What makes a small helical binder fit the I37–S41 loop and its neighbours on a Clostridium arginine phosphatase

The surface to cover has two loop stretches, I37 to S41 and A66 to M70, next to helix residues P71, L87, S90, V91 and N94, with F95 just beyond. It is mostly hydrophobic (I37, L38, V39, L69, M70, V91, F95), with a few polar groups such as T40, S41, Q68, S90 and N94 mixed in. The target is the low molecular weight protein arginine phosphatase from Clostridium, and the binder is a 74-residue helical minibinder. All the structures and binding outcomes below come from computation, not from the bench.

Target sequence: MKILFVCTGNTCRSCMAEAIFNSMSNRGRITAQSAGILVTSHNKTSKNASLVIKENLNTDISDRLAVQLMPEMIRQADYIFTMTAGLKNSVSSNFPEYKNKIFSLPEFVGESDDVIDPMGGDITVYRKTFAQLKVYIIFLITRLKEDRGIY

Starting binder: MSKKEKRFEEIVEEFKETVKRLREKGEKDVGYLLFIAKQKLDLFDEFLKEEGLEDEEDEKMKKEFLKKVREKYS

This is the structural model for those sequences.
């Protein structure tokens, strides 16, 4: 099973989501990747995102390059989770044939608040975004296990 | 060159770089390129709003850009 997290730039929110998910998931059964709709060439994980990931997950992604969303990634993913409802609408409108696997992450886990965009904020805002994502991803993993384990 | 013109030129250059990467990976669909162009233009709109530079003629400029993208990559 392949999970794809999507945000705008892939330097903050979606790469945090990828790191959190992969830290909690069963080895090799479910894998997560992340990408951005509007990636700037040669951009890496933001400094504050890499610091928050290091302090919480003991993982260093400071040299990770942002990944441009490619149509092939959408085709290959089993689930696509956007950080906001607005991004879900944008991606779904361009890929209507895949709309049944495109969700906003909060919506899928029964929450209403979009993932906080920490861009332009200090480390405190990034910690809030990380904490929000951790809660949502716990709910996501729980729901995925229930959907597969019920039968 | 004006603040608006400079920002628009940056948007166009960033779009060209994105198209180069997409085409190097085999992406040829003009529909996807237009989607990317529209997302870039949304960033331009945010800039115009933040700087107080919004103008009634902005839509004509954006439509002309999208038309050029469609013509070049169709």
């Amino acid at each position: 099973m392949k999970i794809l997290f999507v945000c705008t730039g892939n330097t903050c929110r979606s790469c945090m989501a990828e790191a959190i998910f992969n830290s909690m998931s069963n080895r090799g059964r479910i894998t997560a990747q992340s990408a951005g709709i509007l990636v700037t060439s040669h951009n890496k994980t933001s400094k504050n995102a890499s610091l928050v990931i290091k302090e919480n997950l003991n993982t260093d992604i400071s040299d990770r390059l942002a990944v441009q969303l490619m149509p092939e990634m959408i085709r290959q993913a089993d689930y696509i989770f956007t950080m906001t409802a607005g991004l879900k609408n944008s991606v779904s409108s361009n890929f209507p044939e895949y709309k049944n696997k495109i969700f906003s992450l909060p919506e899928f886990v029964g929450e209403s608040d979009d993932v906080i965009d920490p861009m332009g904020g200090d480390i405190t805002v990034y910690r809030k975004t990380f904490a929000q994502l951790k809660v949502y991803i716990i709910f996501l993993i729980t729901r995925l296990k229930e959907d597969r384990g019920i039968y | 060159m004006s603040k608006k013109e400079k920002r628009f030129e940056e948007i166009v250059e960033e779009f060209k770089e994105t198209v180069k990467r997409l085409r190097e990976k085999g992406e040829k669909d003009v529909g996807y390129l237009l989607f990317i162009a529209k997302q870039k233009l949304d960033l331009f709109d945010e800039f115009l709003k933040e700087e107080g530079l919004e103008d009634e003629e902005d839509e004509k400029m954006k439509k002309e850009f999208l038309k050029k993208v469609r013509e070049k990559y169709s």

The starting binder has no reliable predicted pose, so the contacts of its residues can't be stated at first. Each mutant below is compared with the parent, meaning the best design so far.

The first mutant carries E27->M, in the loop between the binder's first two helices, and Y32->V, in helix 2. Neither old residue has a dependable contact to describe. The mutant ranks lower than the parent, which is kept. There is still no trustworthy pose, so contacts can't explain the drop. One possibility is that losing the aromatic ring at 32 hurts, but the two substitutions aren't separated.

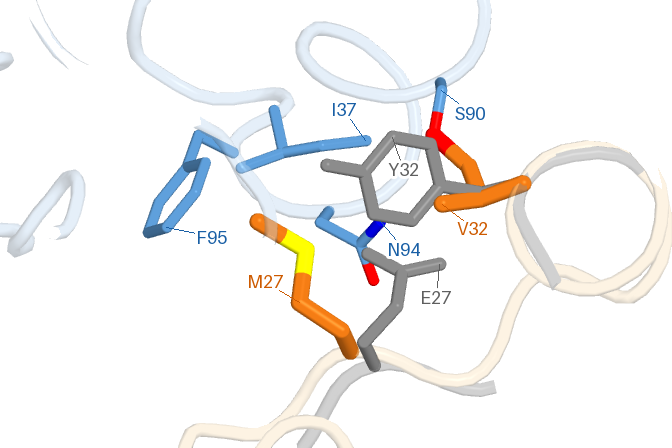
E27->M and Y32->V with the old side chains in gray, the new ones in orange and target residues I37, S90, N94 and F95 in blue. Here and below, any dashes link polar atoms that lie close in one sampled model; some don't hold up in repeat predictions, and the text doesn't count them.

Next come F35->D and I36->L, neighbours in helix 2, again with no dependable contacts beforehand. This pair is predicted to impair binding, and the parent stays. No reliable pose appears here either. Aspartate puts a negative charge where a large aromatic side chain was, which would probably suit a hydrophobic surface poorly.

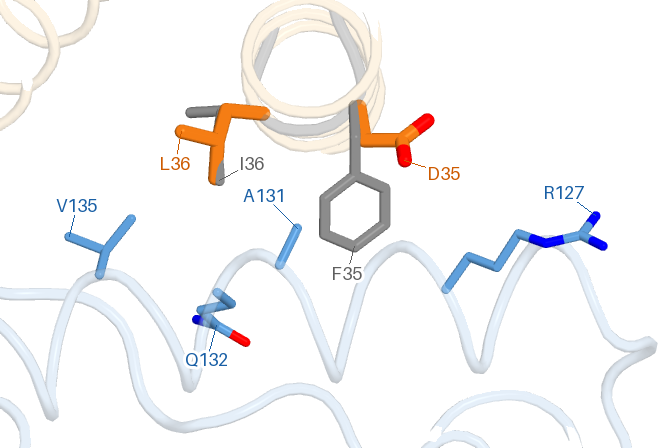
F35->D and I36->L, drawn with target residues R127, A131, Q132 and V135.

The next mutant has one substitution, L22->I in helix 1, at a position with no settled contact in the parent. Predicted binding is improved, and I22 is carried forward. The binder now has a usable pose, in which I22 rests against the target's Q68 and M70. A hydrophobic side chain beside M70 makes sense, though that doesn't explain why isoleucine should beat leucine.

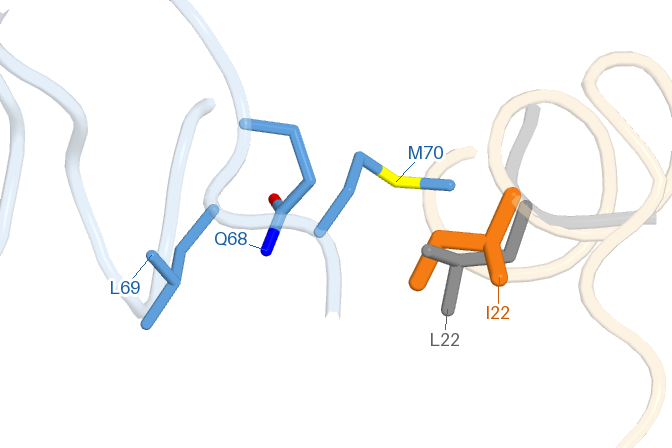
L22->I beside target residues Q68, L69 and M70.

Now I22->K is combined with K40->F. In the parent, I22 touches the target's Q68 and M70, and K40 in helix 2 lies against L38. Computed binding goes down by a large margin, and the parent is retained. The confident pose is lost, so no new contacts can be read. A likely factor is the positive charge replacing a hydrophobic side chain at 22, but F40 can't be judged from this pair.

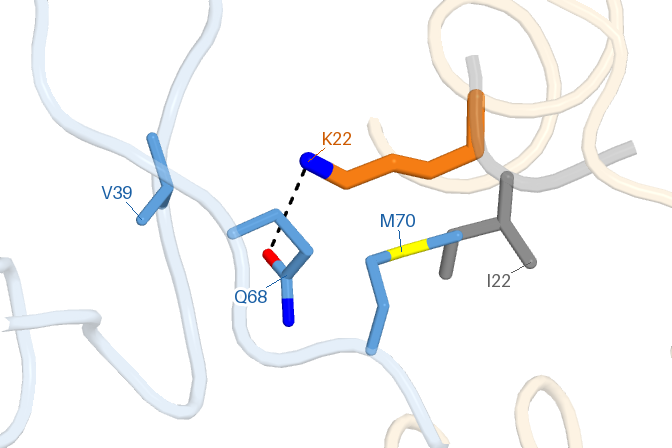
I22->K near target residues V39, Q68 and M70.

K25->Q and K40->Y come together next. K25, in helix 1, touches the target's M70, and K40 touches L38. This mutant ranks higher and becomes the parent. Both positions keep the same partners: Q25 on M70 and Y40 on L38. Tyrosine may offer L38 a better aromatic surface than lysine's charged chain does, but the gain belongs to the pair.

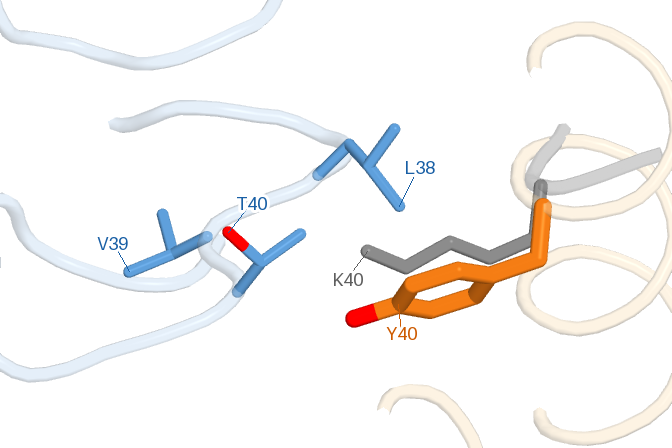
K40->Y with target residues L38, V39 and T40.

Another pair is E27->I with Q39->E. E27 contacts the target's M70 and P71, while Q39, in helix 2, contacts I37 and L38. The pair is predicted to destabilize the complex strongly, and it is dropped. I27 keeps M70 but loses P71, whereas E39 keeps both its neighbours and adds a hydrogen bond to S90. The visible contacts don't account for so large a fall.

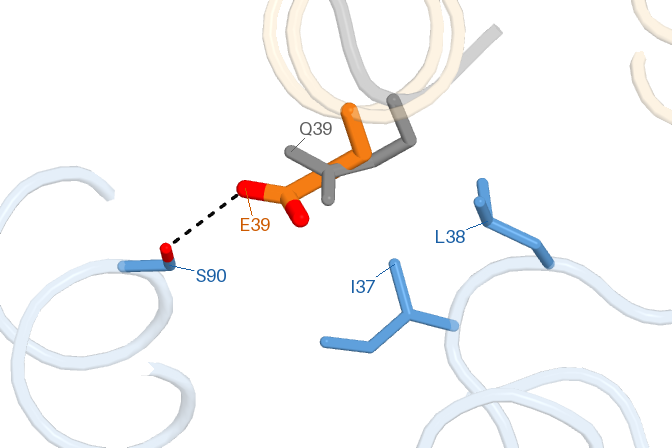
Q39->E with target residues I37, L38 and S90.

Y32->F is tried alone. Y32 hydrogen-bonds to the backbone of the target's L69 and lies against P71 and F95. Predicted binding is essentially unchanged, and the parent stays. F32 loses the hydrogen bond, keeps P71 and F95, and picks up M70. This suggests that the aromatic ring matters more here than the hydroxyl.

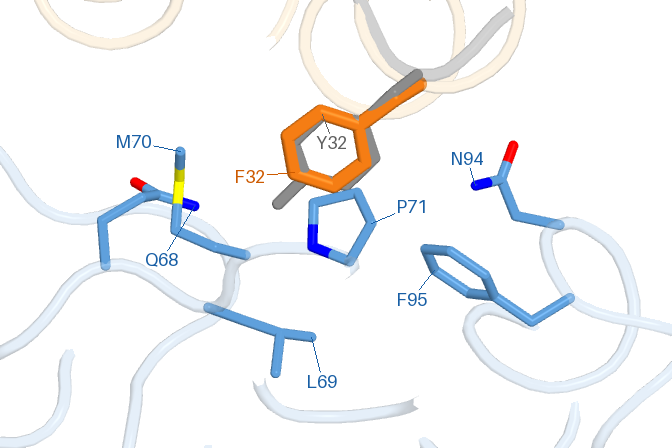
Y32->F among target residues Q68, L69, M70, P71, N94 and F95.

I22->R is paired with Y40->N. The parent's I22 touches the target's Q68 and M70, and its Y40 touches L38. The mutant ranks far lower and isn't adopted. The confident pose disappears, so neither new residue has a contact to report. Arginine's charge beside M70 is a plausible problem, though N40 may contribute.

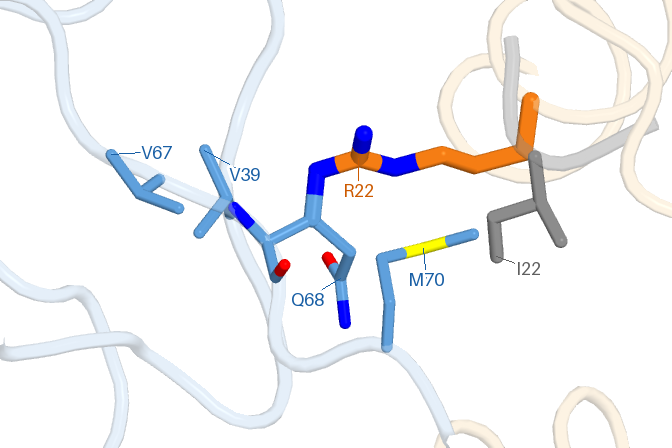
I22->R near target residues V39, V67, Q68 and M70.

Y32->I then appears with Q39->E. Y32 brings its hydrogen bond to the L69 backbone and its contacts with the target's P71 and F95; Q39 brings I37 and L38. Computed binding goes down sharply, and the parent stands. No dependable pose remains. Isoleucine has neither an aromatic ring nor a hydroxyl, which may be the reason, but E39 changed at the same time.

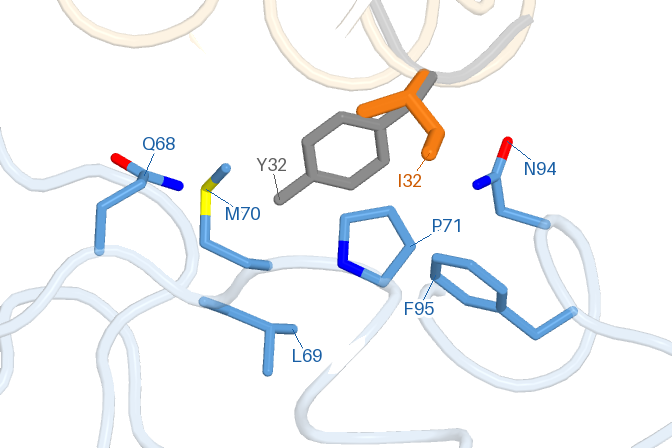
Y32->I laid onto the parent's pose, with target residues Q68, L69, M70, P71, N94 and F95.

I22->W with Y40->S alters the same two positions as an earlier pair: I22 on the target's Q68 and M70, Y40 on L38. The mutant is predicted to impair binding severely, so the parent is unchanged. Again the reliable pose is gone. Tryptophan is hydrophobic but much larger than isoleucine, so there may be too little room for it; S40 clouds the reading.

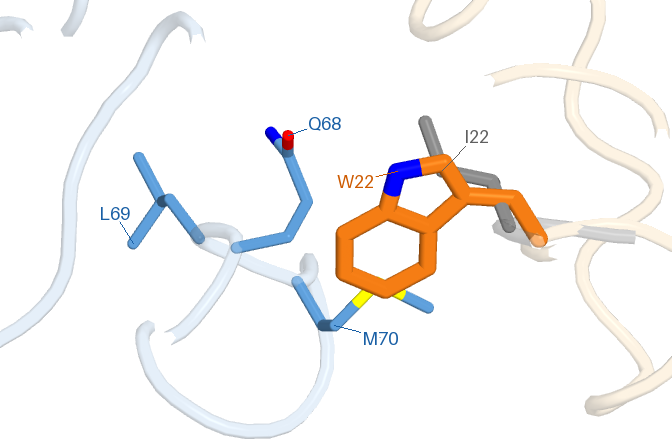
I22->W laid onto the parent's pose, with target residues Q68, L69 and M70.

Y32->V is now tested on its own, replacing the residue that bonds to the L69 backbone and touches the target's P71 and F95. It is predicted to destabilize the complex by a wide margin and is discarded. V32 has no confident contacts. With nothing else changed, the loss belongs to this substitution, probably because valine is small and lacks the ring.

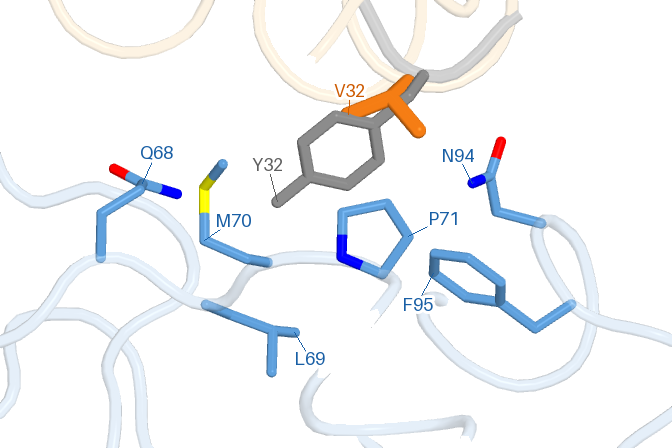
Y32->V laid onto the parent's pose, with target residues Q68, L69, M70, P71, N94 and F95.

L43->Y, also single, changes a helix 2 residue that sits against the target's L38. The mutant ranks lower, and L43 is kept. Y43 still touches L38 and also reaches T8, so an added contact doesn't help here. The larger, more polar side chain may simply suit this spot less well.

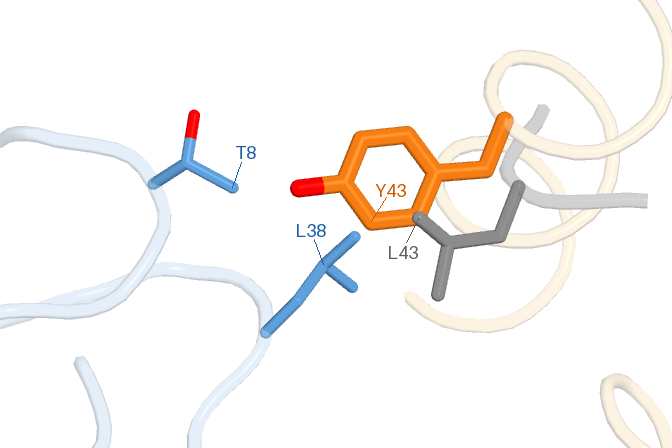
L43->Y with target residues T8 and L38.

Y32->I returns, this time with Y40->H. The parent's Y32 has the L69 backbone bond plus P71 and F95 on the target, and Y40 has L38. Predicted binding is greatly reduced, and the parent remains. No trustworthy pose survives. The missing ring at 32 is again a reasonable suspect, while H40 can't be judged separately.

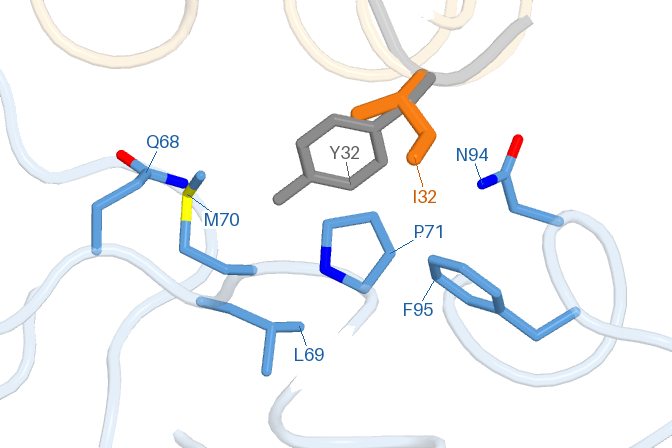
Y32->I laid onto the parent's pose, with target residues Q68, L69, M70, P71, N94 and F95.

I22->L, alone, puts the original residue back at a position that touches the target's Q68 and M70. Computed binding goes down, and I22 stays. L22 keeps M70 but loses Q68, and nearby Q25 loses its own contact with M70. The two side chains are equal in size and both hydrophobic, so their different branching probably matters.

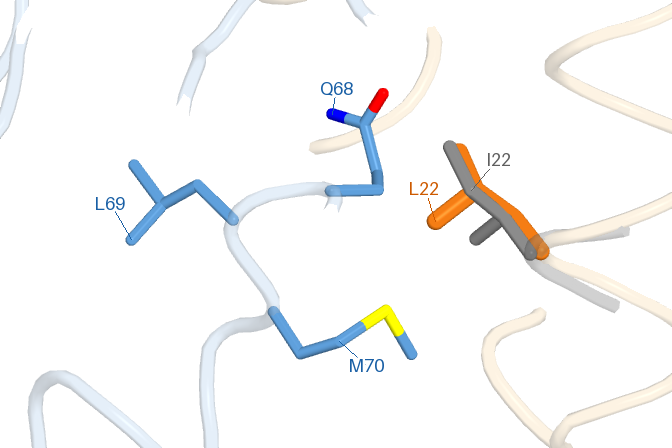
I22->L beside target residues Q68, L69 and M70.

Q39->E comes back with D42->E. Q39 touches the target's I37 and L38, while D42, also in helix 2, has no steady contact. The mutant is predicted to improve binding and becomes the parent. E39 keeps I37 and L38 and gains a hydrogen bond to S90; E42 still touches nothing steadily. The new bond is the likelier source of the gain, though the pair doesn't prove it.

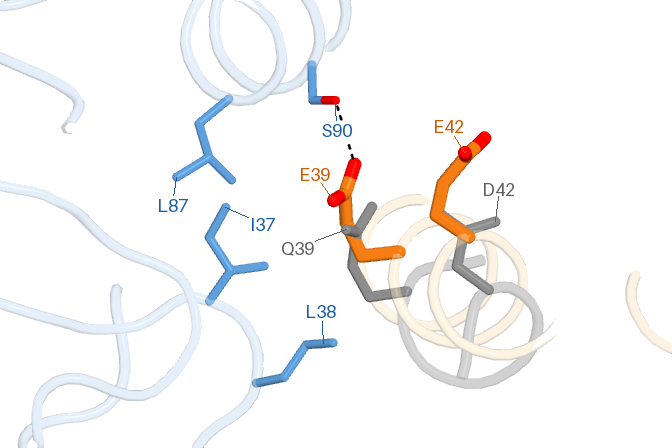
Q39->E and D42->E with target residues I37, L38, L87 and S90.

In helix 1, R21->S is combined with Q25->V. R21 hydrogen-bonds to the backbone of the target's V39 and touches T40 and S41; Q25 touches M70. The mutant ranks about level with the parent, which is kept. S21 makes no steady contact, V25 still meets M70, and the binder's E17 now reaches T40. That new contact may offset part of what R21 gave up.

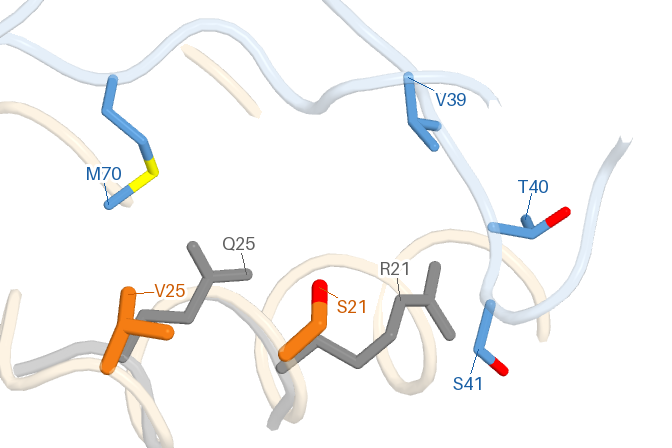
R21->S and Q25->V with target residues V39, T40, S41 and M70.

K28->V, in the loop, joins I36->V, in helix 2. K28 has no steady target contact, and I36 only grazes I37, L38 and Q68. Predicted binding is improved, and both substitutions are carried forward. V28 now meets the target's P71, while V36 still grazes I37 and L38. Elsewhere, E17 gains T40, R21 gains V39 and moves its backbone hydrogen bond from V39 to A66, and E27 loses M70 and P71. An uncharged, hydrophobic residue beside P71 is a sensible partner, but the pair shares the credit.

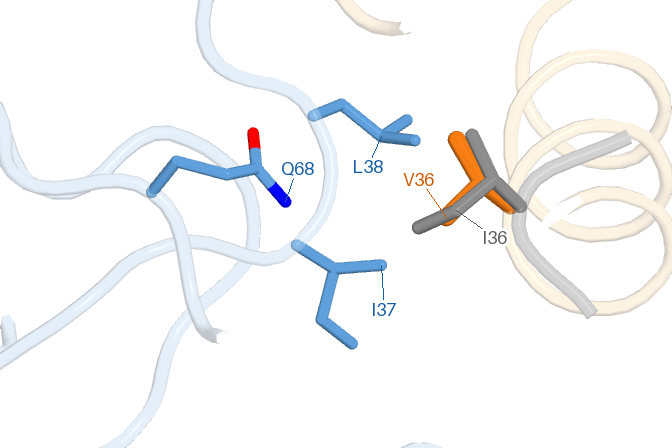
I36->V with target residues I37, L38 and Q68.

F35->L is a single substitution at a helix 2 residue that touches the target's I37, S90, V91 and N94. The mutant ranks far lower, so F35 stays. L35 keeps I37, S90 and N94 but loses V91. Y32 gains a hydrogen bond to Q68, yet E14 and E17 lose T40, and T18 loses its bond to the V39 backbone. Leucine is smaller and has no ring, which probably leaves this area less well filled.

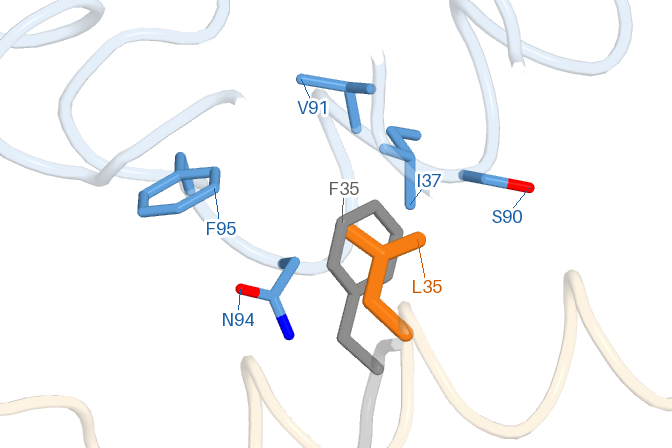
F35->L with target residues I37, S90, V91, N94 and F95.

The best design overall is therefore the K28->V, I36->V mutant, which also carries L22->I, K25->Q, K40->Y, Q39->E and D42->E. It ranks far above the starting binder, and its predicted interface is confident.

Best binder: MSKKEKRFEEIVEEFKETVKRIREQGEVDVGYLLFVAKEYLELFDEFLKEEGLEDEEDEKMKKEFLKKVREKYS

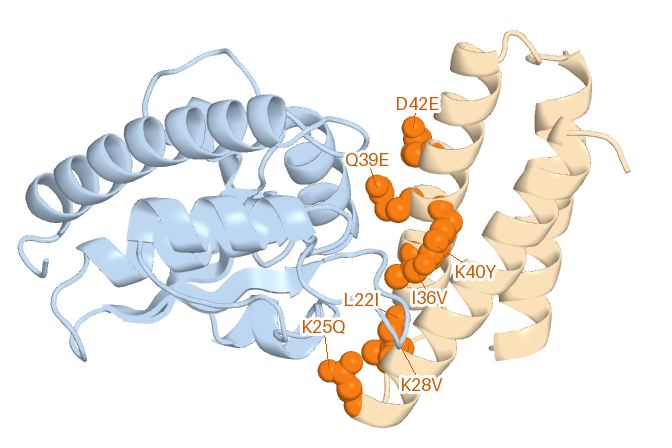
The whole complex, with the target in pale blue, the binder in pale orange and the side chains that differ from the start as orange spheres.

As for what this target wants from a binder, the predictions favor aromatic side chains at 32 and 35. At 32, against P71 and F95, phenylalanine does about as well as tyrosine, while valine alone fails badly. At 35, against I37, S90, V91 and N94, even leucine costs a lot. Position 22, facing Q68 and M70, favors isoleucine: leucine is worse, and lysine, arginine and tryptophan appear only in pairs that fail. Leucine at 43 suits L38 better than tyrosine does.

Other lessons are less certain. Glutamate at 39 can bond to S90, but it succeeds only alongside D42->E and fails alongside E27->I or Y32->I. Tyrosine at 40 and valine at 28 also arrived in successful pairs, so their own shares are unknown. Position 25 tolerates glutamine or valine against M70. In helix 1, E14, E17, T18 and R21 serve the V39 to S41 edge with polar contacts, although R21 may be replaceable. The things to avoid are charge or excess bulk at 22, and loss of the ring at 32 or 35.